The most distinctive residue at this site is a cysteine, the first of the pair that glutaredoxins use for thiol-disulfide exchange. The target is a glutaredoxin from Carboxydothermus, and the binder is an antibody Fv. All structures and outcomes here are computed, and none has been checked at the bench.

Target: MAKIELFSTPTCPYCRLVRNFLQEKGLNFTDYDITKDLDAFERMFKTTGYTTVPTLIINDKEVIIGLDEERILKAVNES

Starting Fv: VH: DVKLQESGGGLVQPGGSLKLSCAASGFTFSKSMMSWVRQTPEKRLEWVAYIGSSGKLTYYPDTVKGRFTISRDNAKNTLYLQMNSLKEDTAMYYCARNYINEYYGSILDVWGAGTTVTVSS VL: DIQMTQSPSSLSASLGGKVTITCKASQDIYKYLAWYQHKPGKGPRLLIHYSSYLQPGIPSRFSGSGSGRDYSFSISNLEPEDIATYYCLQQRPGFTFGGGTKLEIK

Structure prediction before any mutation:
């Protein structure tokens, strides 16, 4: 089972698209709101170098910016 | 109204030090990330420092790493840039807010008018 | 490091005309590109973000487009207030600006 972390905001439309995609594929994920969870934001920035949402970290190594369905599925299948 | 005002620029000799300040108003400073960006005499813009909202996370490009220190005082709504071992650092220095845009995250949305630093013998 | 190549470095155009400025990234920046207007004595002003979205309060005669590595910025119906230097900015690890384009109106 792949570990999926989503860094997002409540108002981000592309974050909603990523959530919907993960849910439609039956993938479990942890959803961090970077506007309220400063520790999550710092970990996202420290790990990835990005300050943009949505950002995914899959299995503590694959970093995906935005909605990239092919890369997400590939990373999940390589777990 | 969101406002940023830099101060502390001036003439300094090579090898010298200078500390810039940026006063912020019109927004919740403690919830915003901040950056310093400079414009060289050749009119190029260069990012020189980034600081997270709590002050715990900072980033610098290699050109200034080890010489510049970004810091903030959230109680005073003030951003700082400590510049040491000055050399090819003559520029107009701007502070800028890294605002979290609801669509895609951080963006430099508001800048101050800048303060001039001149490094000259 | 991501390099941004902005072209041209300077422009001269007539009032009411249209100009186009380009920025090319050394690698895909996924539309995380902004355009700024900079006038002497003032801080840069954000015009366009995420390649094509106008910042609130910016006139619709400013536009942006592009994806991948190739991005364009245009000003239609040029006005005297548009005299400025324009910069693109990408936001991947670090922040990289284009070299700037100085616009003059003849």
């Amino acid at each position: 089972m792949a570990k999926i972390e989503l860094f997002s905001t409540p108002t981000c439309p592309y974050c909603r698209l990523v959530r919907n995609f993960l849910q439609e594929k039956g993938l479990n994920f942890t959803d961090y709101d970077i506007t309220k969870d400063l520790d999550a934001f710092e970990r996202m920035f420290k790990t990835t170098g990005y300050t943009t949402v949505p950002t995914l970290i899959i299995n503590d190594k694959e970093v995906i910016i935005g909605l990239d369905e092919e890369r997400i599925l590939k990373a999940v299948n390589e777990s | 109204d969101v406002k940023l005002q830099e101060s502390g620029g001036g003439l300094v000799q090579p090898g010298g030090s200078l500390k810039l300040s940026c006063a912020a108003s019109g927004f919740t400073f403690s919830k915003s990330m901040m950056s310093w960006v400079r414009q060289t005499p050749e009119k190029r813009l260069e990012w020189v420092a980034y600081i997270g909202s709590s002050g715990k996370l900072t980033y610098y490009p290699d050109t200034v790493k080890g010489r510049f220190t970004i810091s903030r005082d959230n109680a005073k709504n003030t951003l700082y840039l400590q510049m040491n071992s000055l050399k090819e650092d003559t520029a107009m220095y701007y502070c800028a807010r890294n605002y979290i845009n609801e669509y895609y995250g951080s963006i430099l949305d508001v800048w101050g008018a800048g303060t001039t630093v001149t490094v000259s013998s | 490091d991501i390099q941004m190549t902005q072209s041209p470095s300077s422009l001269s155009a007539s009032l009411g005309g249209k100009v186009t400025i380009t920025c090319k990234a050394s690698q895909d920046i996924y539309k995380y590109l902004a355009w700024y207007q900079h006038k002497p004595g003032k801080g840069p002003r954000l015009l366009i973000h995420y390649s094509s979205y106008l910042q609130p309060g910016i006139p619709s005669r400013f536009s942006g487009s592009g994806s991948g590595r190739d991005y364009s910025f245009s000003i239609s119906n040029l006005e005297p207030e548009d005299i400025a230097t324009y910069y693109c900015l990408q936001q991947r690890p670090g922040f990289t600006f284009g070299g700037g384009t100085k616009l003059e109106i003849k």

H: and L: mark the binder's heavy and light chains, each numbered sequentially, and unprefixed residues belong to the target. Every round is compared with the working design, the best so far, which begins as the starting Fv.

Round 1 is H:Ser106→Arg in CDR-H3, and the predicted call is that binding is down. Neither this variant nor the starting Fv settles into a reliable pose, so there are no contacts to explain the drop.

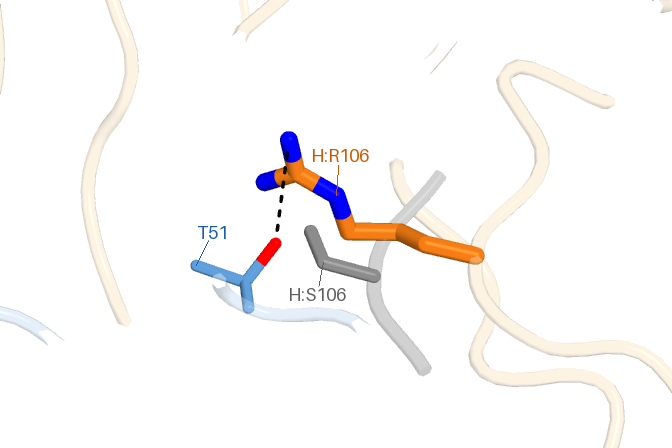
H:Ser106→Arg near Thr51, with the old side chain gray, the new one orange and target residues blue. Here and below, any dashes link polar atoms that lie close in one sampled model; the text follows the consensus of the predictions, so the two can differ.

With H:Ser53→Asp installed in round 2, the model expects an equivalent binder. A pose does emerge, with this CDR-H2 aspartate against Leu38 and a backbone hydrogen bond to Glu42. Its negative charge also sits close to Glu42's, which may cancel the benefit. The serine stays.

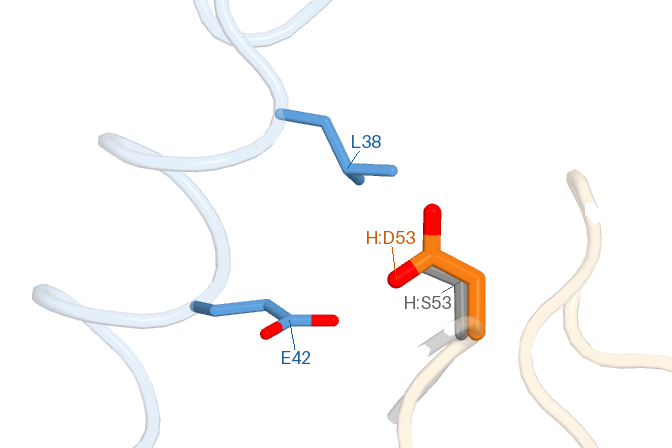
H:Ser53→Asp with Leu38 and Glu42, the old binder laid onto the new pose.

Round 3 is H:Ser106→Leu, and in a word the prediction is better. The Fv now docks convincingly, with leucine against Phe41 and Thr51 and its main chain hydrogen-bonded to Thr51's. This spot seems to prefer a compact hydrocarbon to small, polar serine or long, charged arginine. This becomes the working design.

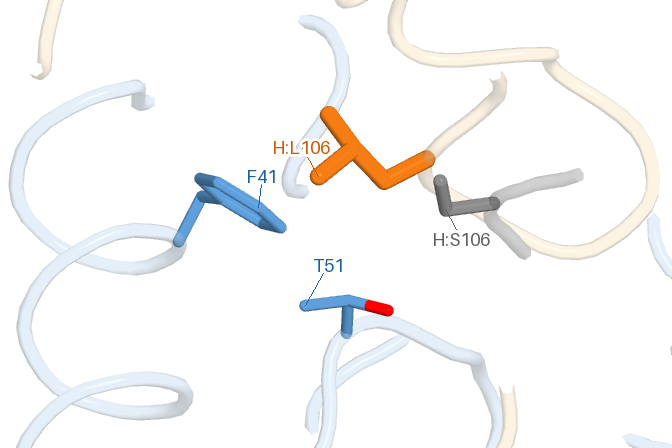
H:Ser106→Leu with Phe41 and Thr51.

In round 4, H:Lys31→Phe + H:Tyr50→Val underperforms the working design in predicted binding. H:Lys31 in CDR-H1 only grazes Leu38, while H:Tyr50 in CDR-H2 rests on Phe45. With both replaced, the pose becomes uncertain. I suspect the lost aromatic contact, though the pair isn't separated.

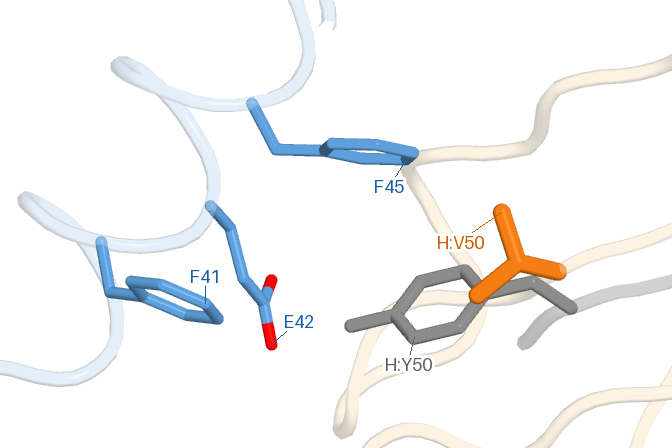
H:Tyr50→Val with Phe41, Glu42 and Phe45.

Round 5's L:Arg92→Leu + L:Pro93→Lys, in CDR-L3, gains a lot of predicted affinity. Leucine keeps arginine's contacts with Tyr50 and Ile65 and adds a main-chain bond to Thr51, while lysine covers Gly49 as well as proline's partner, Tyr50. Elsewhere, H:Glu102 bonds to Thr11 and L:Tyr30 meets Ile65, though H:Ser53 loses its backbone bond to Glu42. Removing proline may let the loop fit more closely, but the credit belongs to the pair. Both carry forward.

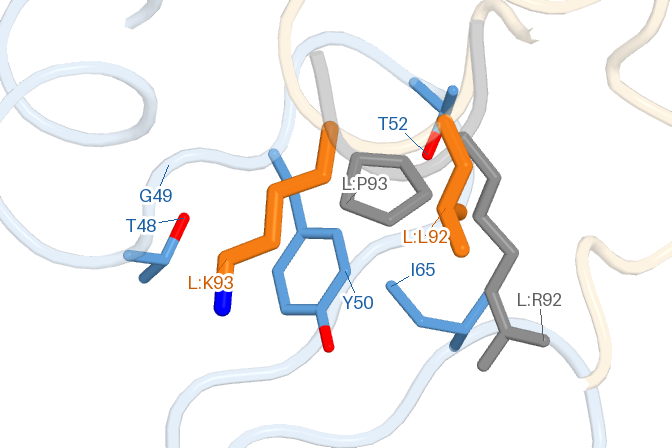
L:Arg92→Leu + L:Pro93→Lys with Gly49, Tyr50, Thr52 and Ile65.

Round 6's L:Tyr32→Phe, in CDR-L1, probably binds about equally, going by the model. The ring still lies on Thr52, but the hydrogen bond to Val53's backbone goes, as does the one between H:Glu102 and Thr11. Apparently both are dispensable here. With no gain, tyrosine stays.

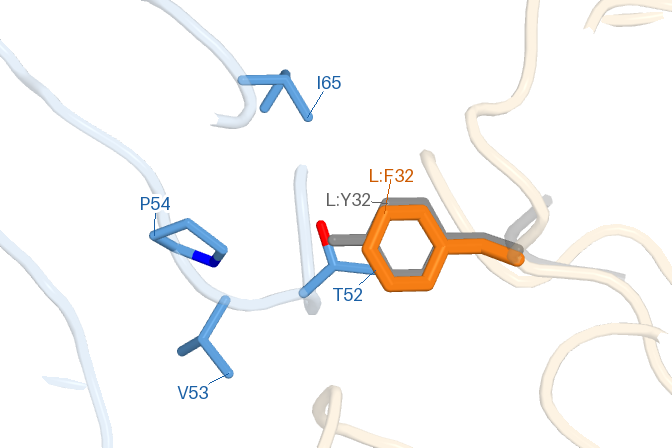
L:Tyr32→Phe with Thr52 and Val53.

For round 7, H:Tyr103→Phe + H:Gly105→Tyr + L:Tyr30→Thr, predicted binding is sharply down. H:103 lets go of Thr11 and L:30 of Ile65. Where glycine skims Thr51, Thr52 and Val53, the new tyrosine presses on Thr52. H:Met33 picks up Phe41, but H:Glu102 loses its hydrogen bonds to Thr9 and Thr11. The added bulk may displace CDR-H3, although any of the three could be responsible.

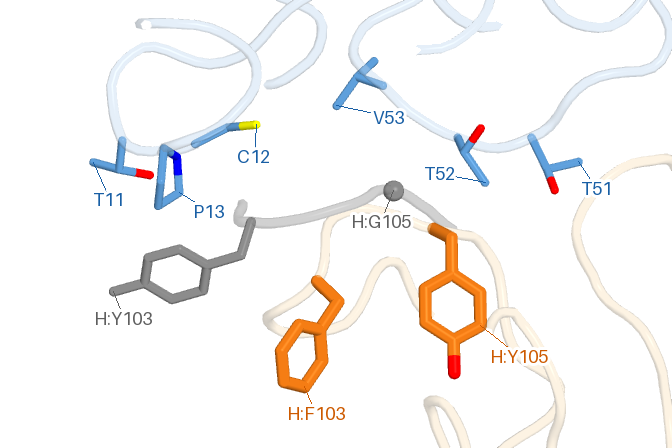
H:Gly105→Tyr + H:Tyr103→Phe with Thr11, Thr51, Thr52 and Val53.

With L:Tyr30→Phe + L:Leu92→Asp in round 8, expect a far inferior binder. Phenylalanine keeps L:30's contact with Ile65. Aspartate holds Tyr50 and Thr51 but trades Ile65 for a hydrogen bond to Thr52. H:Ser53 regains its Glu42 bond, while those from H:Glu102 to Thr11 and H:Tyr104 to Val53 disappear. Desolvating a carboxylate beside nonpolar side chains is one plausible cost.

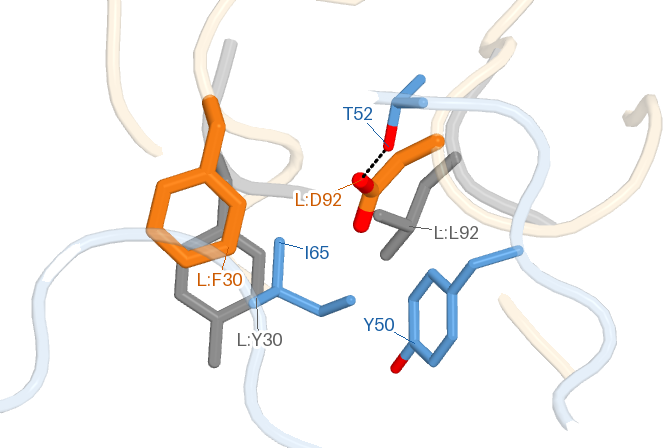
L:Leu92→Asp + L:Tyr30→Phe with Tyr50, Thr52 and Ile65.

Round 9 is H:Ile100→Leu + H:Tyr103→Val, and the forecast comes to much worse. Leucine meets Ile34 and Phe41 as isoleucine does, but valine hardly reaches the Thr11 that tyrosine leans on. H:Met33 gains Phe41, while H:Tyr104 loses its Val53 bond and L:Leu92 leaves Ile65. Changing the branching and size of these side chains may shift the whole loop.

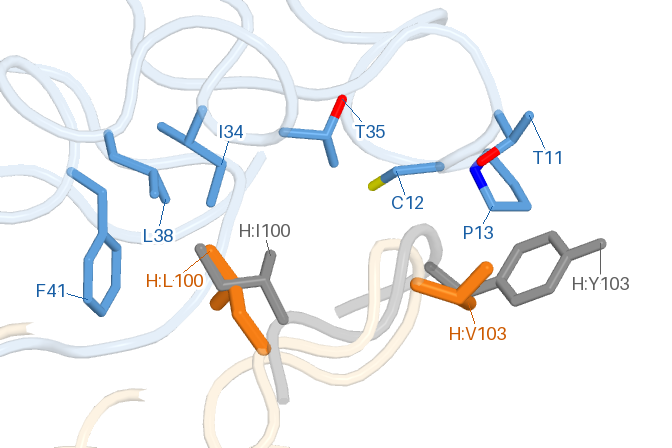
H:Ile100→Leu + H:Tyr103→Val with Thr11, Ile34 and Phe41.

In round 10, L:Gly94→Tyr outperforms the working design in the model. Glycine offers only a main-chain bond to Gly49. Tyrosine keeps that bond and lays its ring against Phe45 and Gly49, presumably covering nonpolar surface that glycine cannot reach. It joins the working design.

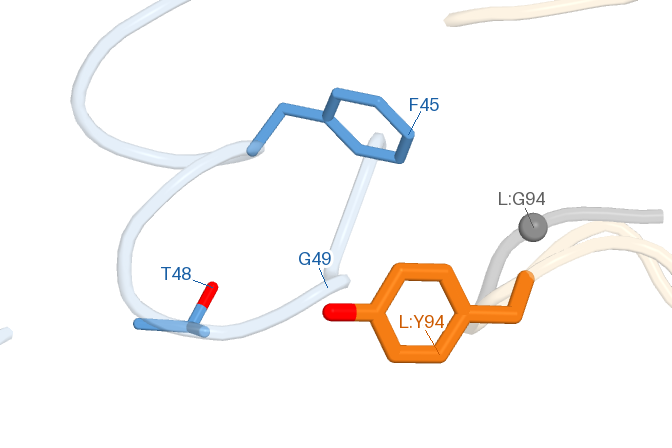
L:Gly94→Tyr with Phe45 and Gly49.

Round 11's H:Leu57→Val + L:Leu92→Asn loses much of its predicted affinity. In CDR-H2, the shorter valine keeps Glu42 and Lys46 but misses Phe45. Asparagine stays on Tyr50 but gives up Ile65 and part of the hydrogen bonding to Thr51. H:Ser53 recovers its Glu42 bond, which seems poor compensation for the lost hydrophobic contact.

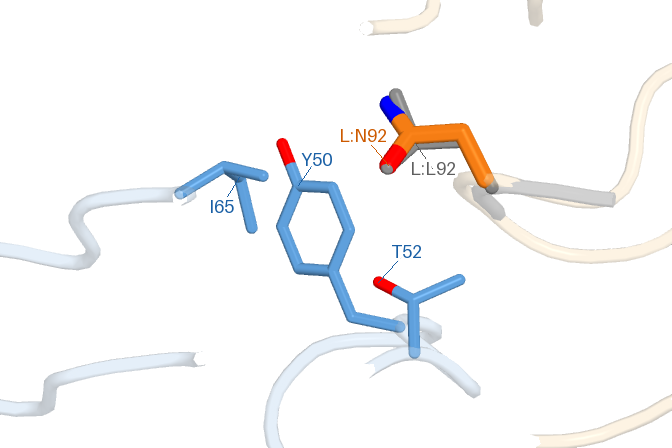
L:Leu92→Asn with Tyr50, Thr52 and Ile65.

Round 12's H:Gly105→Ala + L:Tyr32→Phe probably binds far worse, by the computation. Alanine pushes against Thr52, which L:Leu92 now touches too, and the Val53 and Thr11 bonds vanish as in round 6. Since L:Tyr32→Phe alone is neutral there, suspicion falls on alanine. H:105 may lack room for even a methyl, or need glycine's backbone freedom.

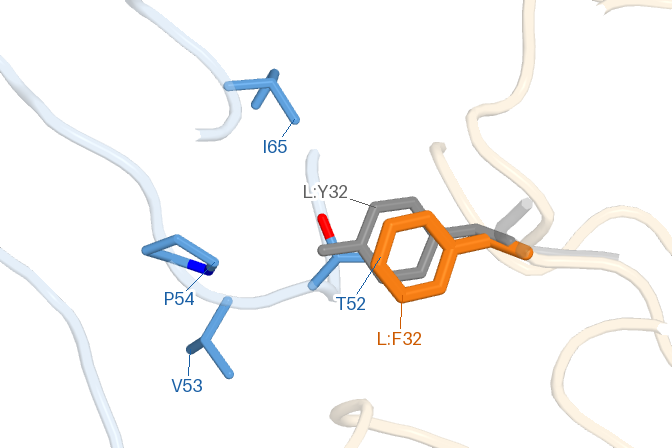
L:Tyr32→Phe with Thr52 and Val53.

For round 13, H:Gly52→Ala + H:Leu57→Tyr + L:Tyr30→Arg, the computed call is up. Alanine firms up glycine's faint contact with Glu42. Tyrosine trades Phe45 for Arg43 while keeping Glu42 and Lys46, and arginine holds Ile65 and adds a hydrogen bond to its backbone. H:Met33 and H:Ser53 also engage Glu42, though H:Tyr59 leaves Phe45 and L:Tyr32 loses its Val53 bond. A closer fit around Glu42 may be the payoff, and all three carry forward together.

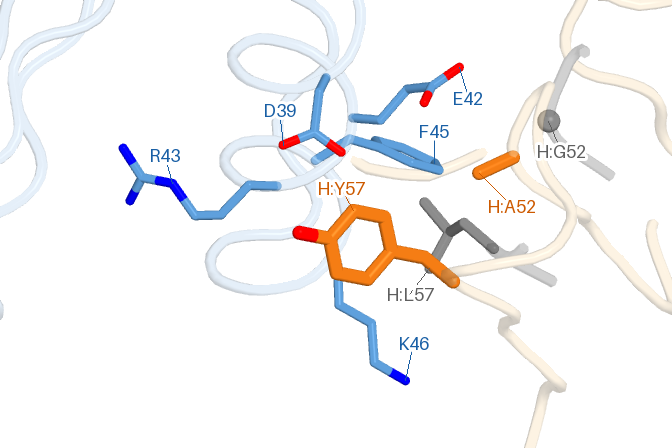
H:Leu57→Tyr + H:Gly52→Ala with Glu42, Arg43, Phe45 and Lys46.

With H:Lys31→Trp + H:Tyr57→Lys in round 14, the model sees a much poorer binder. Tryptophan only brushes Leu38, like the lysine it replaces. H:Lys57 keeps tyrosine's partners but brings positive charge beside Arg43 and Lys46, and a salt bridge from H:Lys56 to Asp39 breaks. That points toward H:57 without isolating it.

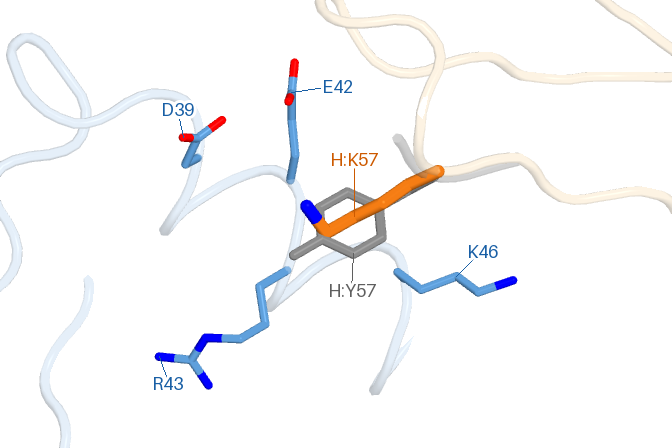
H:Tyr57→Lys with Asp39, Glu42, Arg43 and Lys46.

Round 15 is H:Tyr57→Leu alone, and the predicted verdict is much worse. Leucine touches Glu42 and Arg43 but misses Lys46, and the Asp39 salt bridge breaks again. So tyrosine itself matters in this background, perhaps because its broad ring spans the stems of these charged side chains and steadies the neighboring H:Lys56.

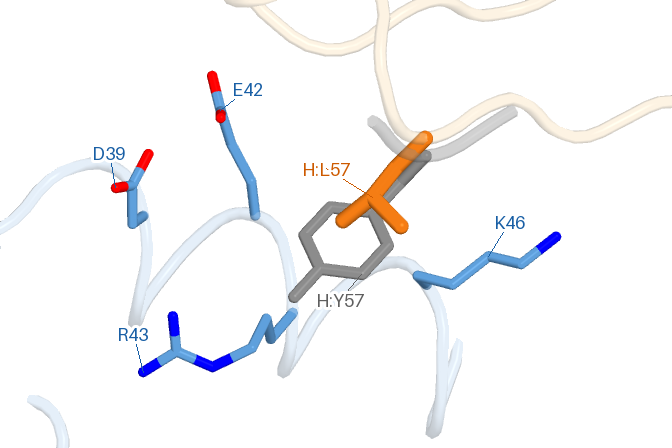
H:Tyr57→Leu with Asp39, Glu42, Arg43 and Lys46.

In round 16, H:Ala52→Gly + H:Tyr57→Asn + L:Tyr94→Arg falls short of the working design in predicted binding. Glycine loosens the contact with Glu42. Asparagine hydrogen-bonds to Glu42 but reaches neither Arg43 nor Lys46, while arginine preserves L:94's contacts with Phe45 and Gly49. L:Tyr32 regains its Val53 bond, but the Asp39 salt bridge and H:Thr58's backbone bond to Lys46 go. A weaker CDR-H2 grip is the likeliest reading.

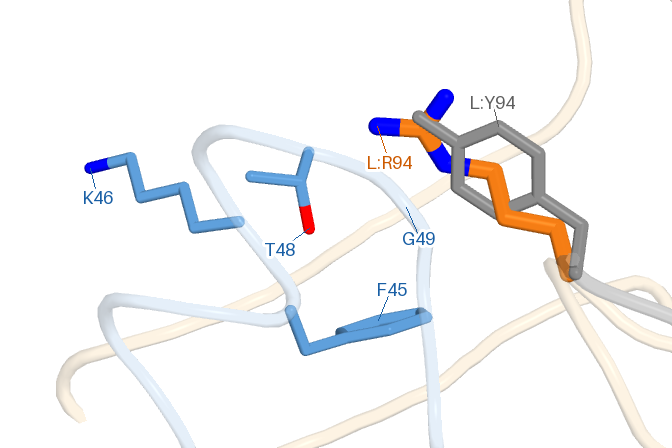
L:Tyr94→Arg with Phe45 and Gly49.

Round 17's H:Tyr104→Phe + L:Leu92→Phe loses predicted affinity. H:104 gives up its main-chain bond to Val53 and only skims that loop. L:Phe92 adds Thr52 and Ile65 to leucine's Tyr50 contact but makes less hydrogen bonding to Thr51. H:Glu102 also loses Thr35 and a bond to Thr11. The extra packing apparently cannot offset those losses.

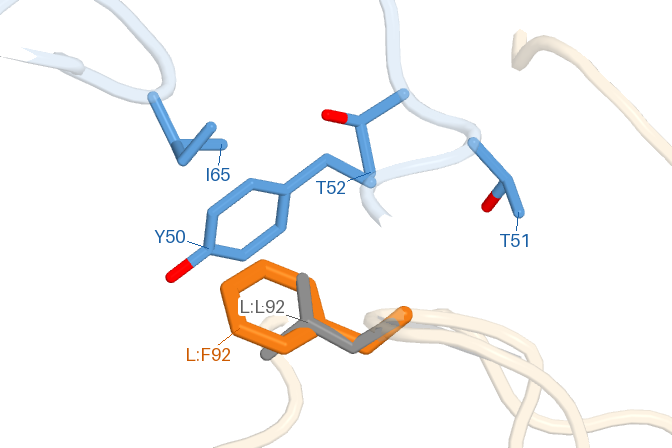
L:Leu92→Phe with Tyr50, Thr51, Thr52 and Ile65.

Round 18's H:Tyr104→Trp probably binds worse, according to the model. The main-chain bond to Val53 survives and L:Tyr32 regains its own bond there, so the contacts don't explain the decline. Tyrosine stays.

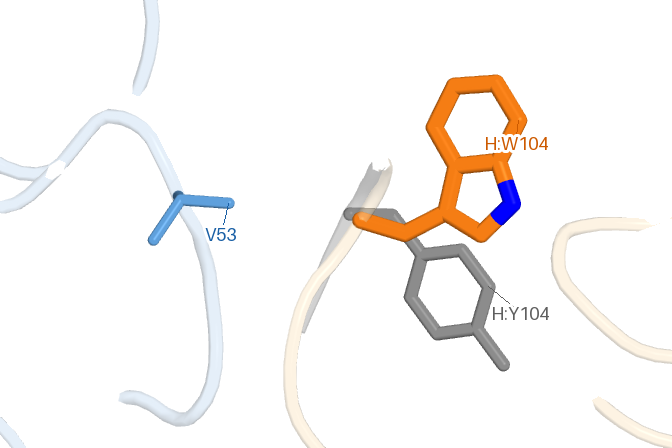
H:Tyr104→Trp with Val53.

The overall best is the round 13 design, which has a confidently modelled interface and is predicted to bind far better than the start. It carries H:Gly52→Ala + H:Leu57→Tyr + H:Ser106→Leu + L:Tyr30→Arg + L:Arg92→Leu + L:Pro93→Lys + L:Gly94→Tyr.

Final Fv: VH: DVKLQESGGGLVQPGGSLKLSCAASGFTFSKSMMSWVRQTPEKRLEWVAYIASSGKYTYYPDTVKGRFTISRDNAKNTLYLQMNSLKEDTAMYYCARNYINEYYGLILDVWGAGTTVTVSS VL: DIQMTQSPSSLSASLGGKVTITCKASQDIRKYLAWYQHKPGKGPRLLIHYSSYLQPGIPSRFSGSGSGRDYSFSISNLEPEDIATYYCLQQLKYFTFGGGTKLEIK

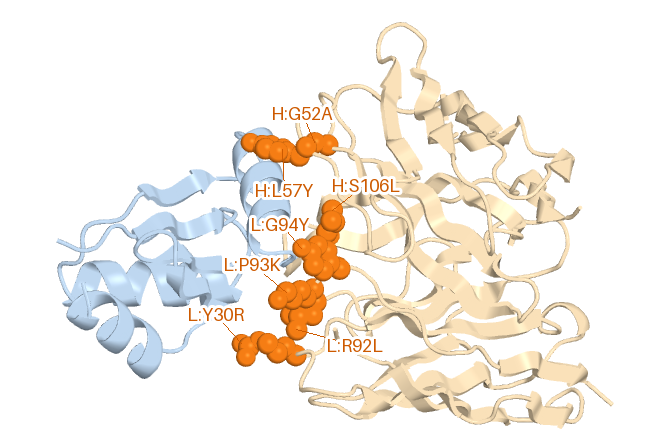
The whole final complex, target pale blue and binder pale orange, with side chains that differ from the start as orange spheres.

So what does this target want? The predictions favor nonpolar cover for Phe41 and Phe45, with aliphatic H:Leu106 and H:Ile100 on the first and aromatic H:Tyr50, H:Trp47 and L:Tyr94 on the second. On the charged part of that helix, they favor H:Tyr57 across Glu42, Arg43 and Lys46, with small H:Ala52 and H:Ser53 at Glu42 and positive H:Lys56 facing Asp39. Single mutations give the clearest support for H:Leu106, L:Tyr94 and H:Tyr57.

Along the loop from Gly49 to Val53, the predictions favor main-chain hydrogen bonds from L:Tyr94, L:Leu92, H:Leu106 and H:Tyr104, with L:Leu92 and L:Lys93 lying against Tyr50. At the edges, H:Glu102 and H:Tyr103 hold the Thr9 and Thr11 region, and L:Arg30 reaches Ile65.

The predictions argue against arginine at H:106, tryptophan at H:104 and leucine back at H:57, and an acid at H:53 buys nothing. On evidence from combined mutations only, they also discourage any side chain at H:105, polar residues at L:92, lysine or asparagine at H:57, and replacing H:Tyr50 or H:Tyr103.